User: The target is vacuolar protein-sorting-associated protein 25, a fungal ESCRT-II subunit. Where does the minibinder sit on it?

Target: MSHIYQFPAIHEFPPFYTQQPNVDTWKKQRQLWCDLILAYYKAKKLYSLDITEAIAGKSDLFVNPTIKRSLPRETLQSLIDELVKTGNAEWDGPSQQRAWIYWRKPEEWAALISQWAFNTGQSNSICTLYEIAHGDTSTTEEFYELDETVIKKALYVLVKQGKAKIFTGTSDSDLGVKFF

Starting binder: DEEEKQEIKHEFFNLFFSIAEDANDSEAELIEKLKTVVMERFTQSQVEIVIEILEENGLKKISKELKKLVKKLA

A model of the two together, with the target as the first chain:
Amino acid sequence: MSHIYQFPAIHEFPPFYTQQPNVDTWKKQRQLWCDLILAYYKAKKLYSLDITEAIAGKSDLFVNPTIKRSLPRETLQSLIDELVKTGNAEWDGPSQQRAWIYWRKPEEWAALISQWAFNTGQSNSICTLYEIAHGDTSTTEEFYELDETVIKKALYVLVKQGKAKIFTGTSDSDLGVKFF
Amino acid sequence: DEEEKQEIKHEFFNLFFSIAEDANDSEAELIEKLKTVVMERFTQSQVEIVIEILEENGLKKISKELKKLVKKLA
Repeated sequence: MSHIYQFPAIHEFPPFYTQQPNVDTWKKQRQLWCDLILAYYKAKKLYSLDITEAIAGKSDLFVNPTIKRSLPRETLQSLIDELVKTGNAEWDGPSQQRAWIYWRKPEEWAALISQWAFNTGQSNSICTLYEIAHGDTSTTEEFYELDETVIKKALYVLVKQGKAKIFTGTSDSDLGVKFF
Repeated sequence: DEEEKQEIKHEFFNLFFSIAEDANDSEAELIEKLKTVVMERFTQSQVEIVIEILEENGLKKISKELKKLVKKLA
């Protein structure tokens, strides 16, 4: 079942797409957009956002042709900044053109991967990135087939916590992980 | 006056986005909530300004329904 995401009613109301000048009203509008972005990304299992593609209407989230409205670039960048502040996004470099959207934060993915490693007897074993994302013991886990970049971000969280060590080869596909 | 209109616009959109926080509401339910709140929070003369603001901002369904309600109460 390809999950049809159903937008909240506000998505069909033209003023939703005009950043409100009043600060208190903007905070409410901003929160609605941030919640919508996270819900949409979760439902579609999306992980990254390109600003130019988003405002051009690659998806039906930020451009609504039925009511002839679209979210301005600057407003979208402000929404991503807010998500960064709450730990639900991260800019990919300084240009504010691409962002990672964390509808589940890297810390939360890290906890799931660490638990899996203990439950399946991977402690003190070296696992490959492939085994985590596509291995036979991970087929029932929420991170099965998760984007490799997101998995790596989660693994770096475990490294910072002292719960894993990463061994790199000549490419990211050679990445090995030891869980403690 | 234009200052009054901007104050009403600010208050209306603040209410609008507050009411819209319930993501489970249908469009019809949201419109009914907005109608109720507008009639509670604004005077009759202010509602005429709200109707103008709604039309300027592409909210024609709500504008039409508020016009009918104002006529019914007159």

Expert: It sits near the target's N-terminus. The site combines nonpolar target residues, including I10, F13, P15, F16 and L32, with polar ones such as Q20, N22, T25, K28, Q29 and R69. The binder meets it mainly through helix 1. All structures and outcomes here are computed predictions, untested by experiment.

User: The first step makes F17E and I31V. Binder F17, in helix 1, rests against target I10, F16, Q20, T25, Q29 and L32, while I31, in helix 2, only grazes target F13. What happens?

Expert: The variant ranks far worse than the starting design and has no reliable docked arrangement. Putting a charge where an aromatic ring filled a partly hydrophobic pocket is the likelier cause, though the two substitutions are not separated.

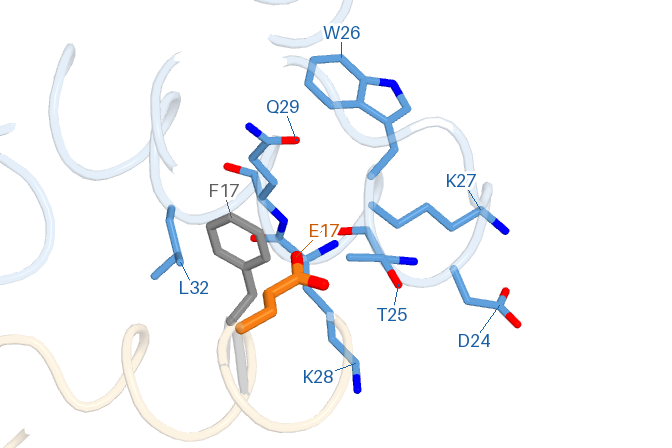
Binder F17E, laid onto the parent's pose near target T25, K28, Q29 and L32, with the old side chain gray, the new one orange and target residues blue. In every panel, a dashed line is a polar contact in that particular model; a bond that most other predictions lack is treated as absent in the text.

User: What about F17S with G58N? Binder G58 is a loop residue that just brushes target P14.

Expert: This pair is predicted to bind far worse, again without a dependable placement. Serine is uncharged but probably too small and polar to replace the ring. Losing a flexible loop glycine could also contribute.

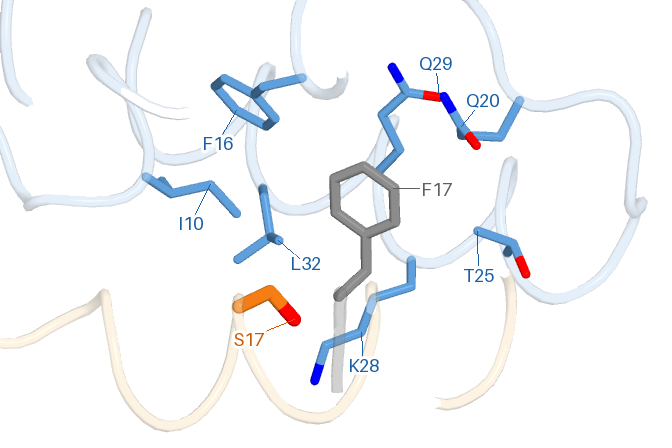
Binder F17S with target I10, F16, Q20, T25, Q29 and L32.

User: S26N changes a binder loop residue that lies at the very edge of target A9. How does it fare?

Expert: It ranks worse, so the starting design remains the parent. Asparagine makes the same marginal contact, which leaves the result unexplained by the interface. Serine may suit the turn into helix 2 better.

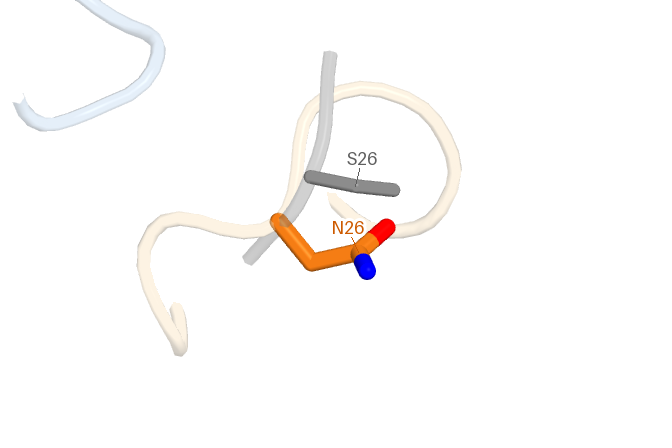
Binder S26N, with no target residue close enough to be drawn.

User: And H10D? That histidine, in binder helix 1, leans on target N22.

Expert: H10D ranks better and becomes the parent. The aspartate only skims target N22 and T25, so added contact does not account for the gain. A small, charged side chain may simply suit this polar rim better than a ring does.

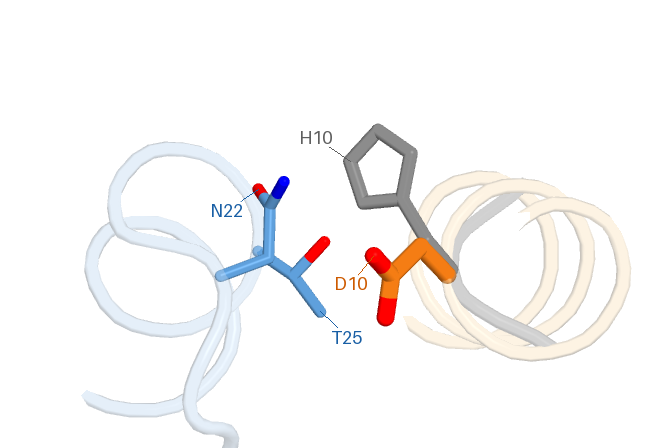
Binder H10D beside target N22 and T25.

User: The next step pairs F13M with L59A. Binder F13, in helix 1, lies against target P15 and Q20, and loop residue L59 against target F13 and P15.

Expert: Predicted binding is better, and both substitutions join H10D in the parent. Binder M13 keeps P15 and Q20 and also reaches target F13, while A59 keeps target F13 but lets go of P15. Binder F17 now meets target F13 too, as binder E27 and L30 lose their packing against it. Binder D10 settles against target N22, and binder N14 against target T25. A flexible methionine and a smaller alanine may let the target's ring nestle closer to helix 1, but neither can be credited alone.

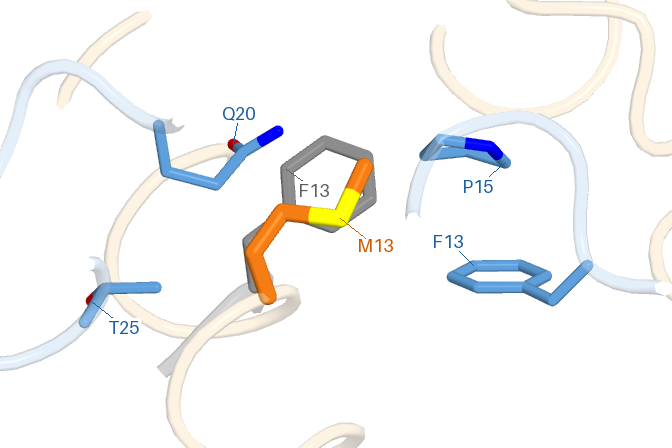
Binder F13M with target F13, P15, Q20 and T25.

User: What does F17N do by itself? In this parent, the ring touches target F13 as well as its earlier partners.

Expert: The design ranks far worse, and no convincing complex emerges. Here the loss belongs to position 17 alone. Glutamate, serine and asparagine all lack the ring's broad nonpolar surface, so the pocket probably needs a large hydrophobic occupant.

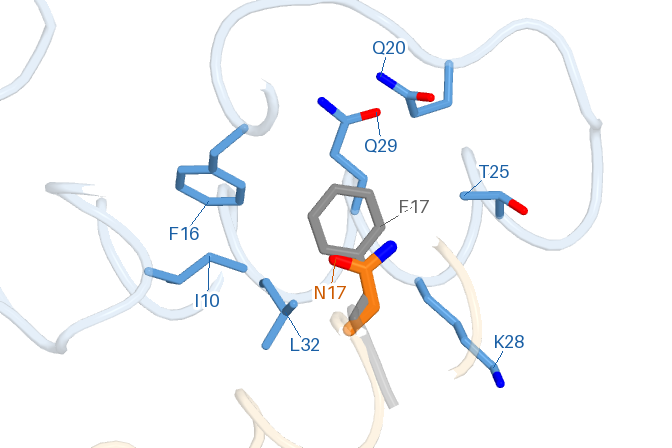
Binder F17N among target I10, F16, Q20, T25, Q29 and L32.

User: Now take S18D with N57E. Binder S18, in helix 1, hydrogen-bonds to target K28, and N57, in helix 3, has a backbone hydrogen bond with target R69.

Expert: The ranking is about the same, so the parent stays. Binder D18 lies against K28 and forms a salt bridge with it, while E57 keeps the backbone bond and adds contact with target P15. Exposed charge pairs often gain little over a hydrogen bond, because water already solvates both partners well.

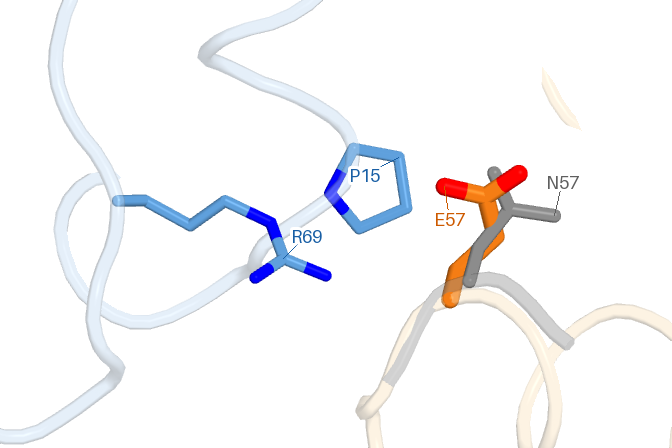
Binder N57E near target P15 and R69.

User: Suppose N57E comes with I62M instead. Binder I62, in helix 4, presses on target F13.

Expert: Predicted binding hardly changes, and neither is kept. Binder M62 still touches target F13, and E57 again contacts target P15 and R69. This side of the target's ring seems to accept either hydrophobic side chain.

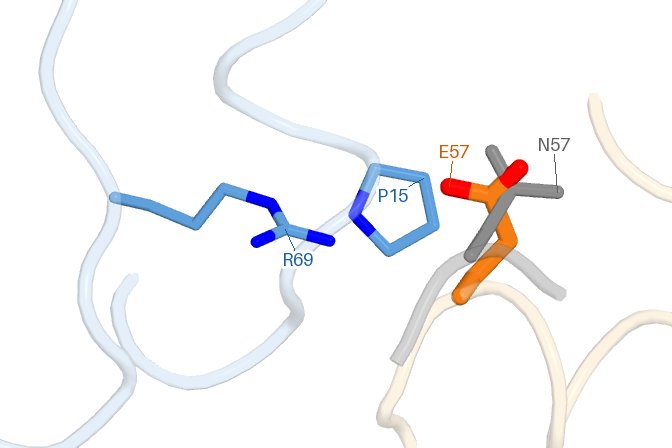
Binder N57E, from the pair with I62M, beside target P15 and R69.

User: A20M lengthens a residue in binder helix 1 that sits against target I10. What follows?

Expert: It is predicted to bind far worse. Binder M20 touches target I10 and F13, binder F16 gains target P15, and binder E27 regains target F13. However, binder M13 loses target F13, while binder D10 and N14 lose their packing on target N22 and T25. The longer side chain probably crowds a close fit and shifts the helix, so the new contacts come at the expense of existing ones.

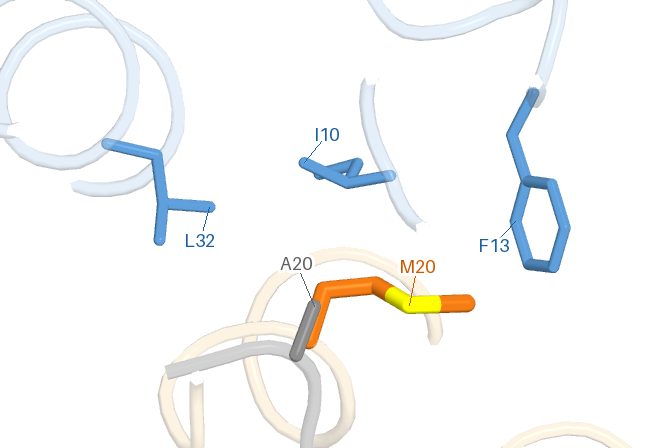
Binder A20M with target I10, F13 and L32.

User: How about V37K with N57E? Binder V37, in helix 2, has no lasting contact with the target, and N57 has its backbone bond to target R69.

Expert: The pair ranks about level with the parent, which is retained. Binder K37 also makes no stable contact. E57 touches target P15 and adds a salt bridge to its backbone bond with R69, with no evident benefit, perhaps because that charge pair is exposed.

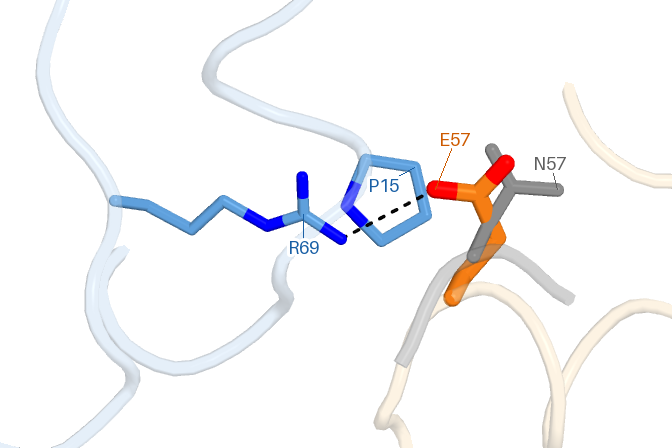
Binder N57E, from the pair with V37K, with target P15 and R69.

User: Another step combines F12D and E27N. Binder F12, in helix 1, only grazes target F13, and E27, in helix 2, only grazes target A9.

Expert: The result ranks far worse, with no trustworthy binding pose. Such faint contacts do not explain so large a drop. F12 may support the binder's own hydrophobic core, which aspartate would disrupt, but E27N could share the responsibility.

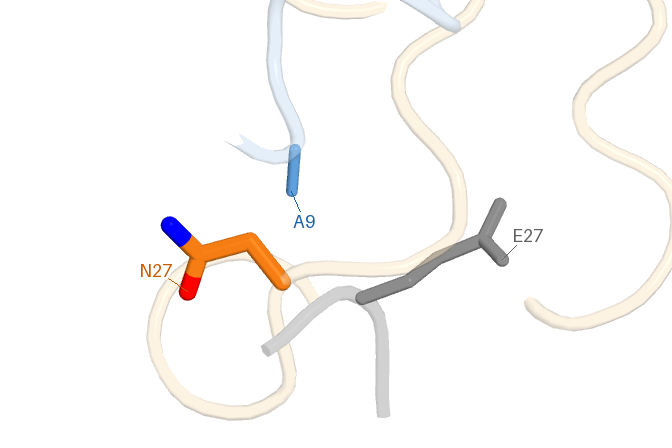
Binder E27N, laid onto the parent's pose near target A9.

User: What about N14S with E27F? Binder N14, in helix 1, lies against target T25 and K28 and hydrogen-bonds to both, while E27 is at the fringe of target A9.

Expert: They leave the ranking essentially unchanged and are not carried forward. Binder S14 retains only the hydrogen bond to K28, and F27 hardly reaches A9. The link to T25 looks dispensable, unless one substitution offsets the other.

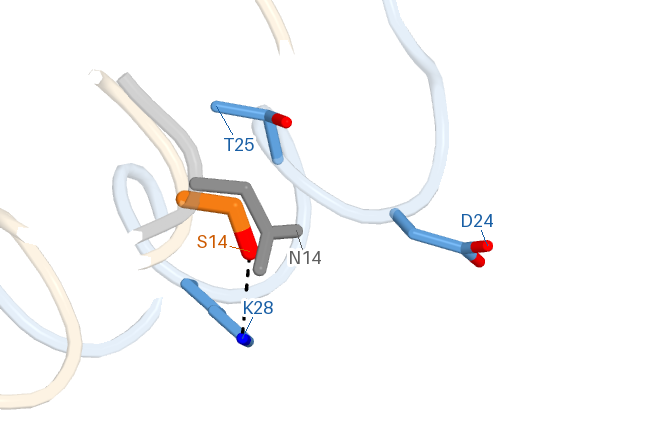
Binder N14S near target D24, T25 and K28.

User: And E27F alone, at that same fringe?

Expert: It is predicted to bind about as well as the parent, which stays. The ring finds no more of target A9 than glutamate does. This argues against compensation in the previous step, and its tolerance of change here points, tentatively, to F12D in the step before.

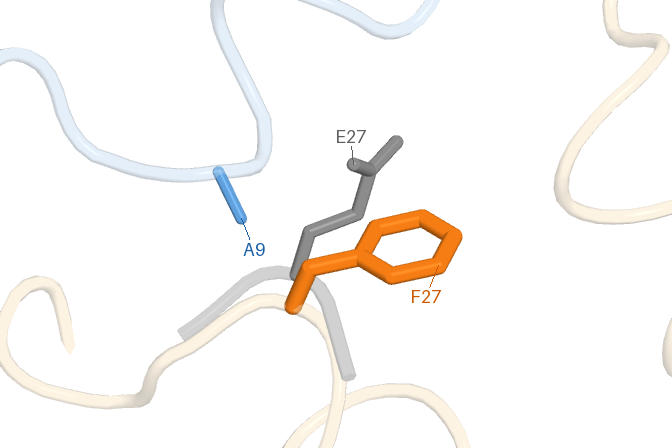
Binder E27F beside target A9.

User: What does N57E do alone, where the asparagine has its backbone bond to target R69?

Expert: It makes no real difference to the ranking and is not adopted. Binder E57 keeps that bond and touches target P15. A bond made through the backbone can survive a side-chain swap, which probably explains the tolerance.

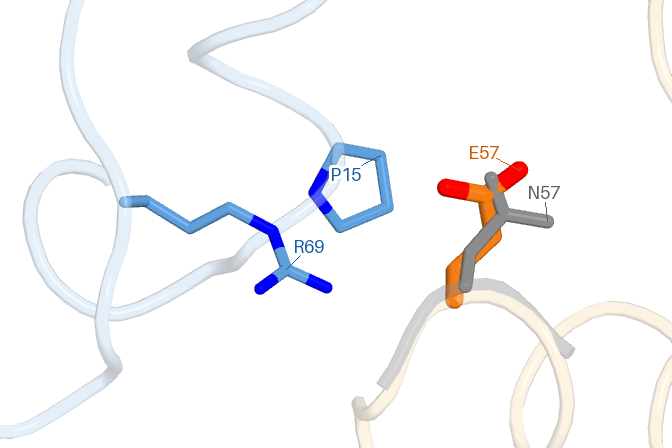
Binder N57E alone, with target P15 and R69.

User: Consider A23G together with N57E. Binder A23 is a loop residue that just brushes target P8.

Expert: This too ranks about even with the parent, and neither is kept. Glycine remains at the edge of P8, and E57 repeats its contacts with target P15 and R69. The alanine's methyl group apparently contributes little.

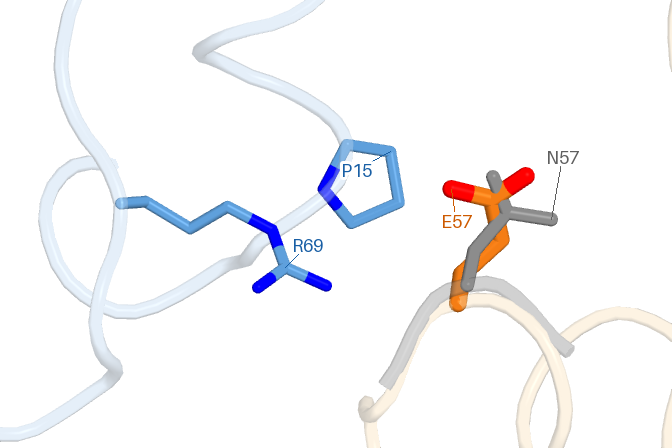
Binder N57E, from the pair with A23G, near target P15 and R69.

User: Which design comes out best overall, and what does this target want?

Expert: The best carries H10D, F13M and L59A. It ranks better than the start, and its interface is predicted with confidence.

Final binder: DEEEKQEIKDEFMNLFFSIAEDANDSEAELIEKLKTVVMERFTQSQVEIVIEILEENGAKKISKELKKLVKKLA

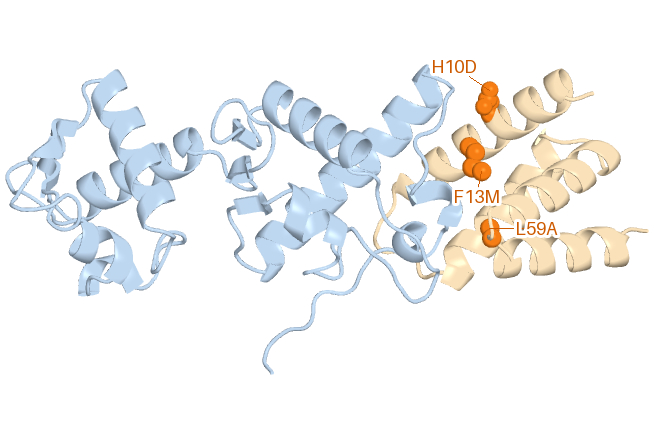
The whole final complex, with the target pale blue, the binder pale orange and the side chains that differ from the start as orange spheres.

The predictions favor a hydrophobic center built on binder F17, whose ring lies among target I10, F13, F16 and L32 and the neighboring polar residues. Binder M13, F16, L54, A59 and I62 gather around target F13. Methionine at 13 and alanine at 59 are favored as a pair, and 62 accepts isoleucine or methionine. Position 20, against target I10, does best kept small.

At the polar rim, the predictions prefer aspartate to histidine at binder position 10, near target N22. Positions 14 and 18 accept small polar partners for target K28, and 57 holds target R69 through a backbone bond with either asparagine or glutamate. Added salt bridges bring no clear predicted gain. The changes to avoid are polar or charged residues at 17, bulk at 20, asparagine at 26, and F12D combined with E27N.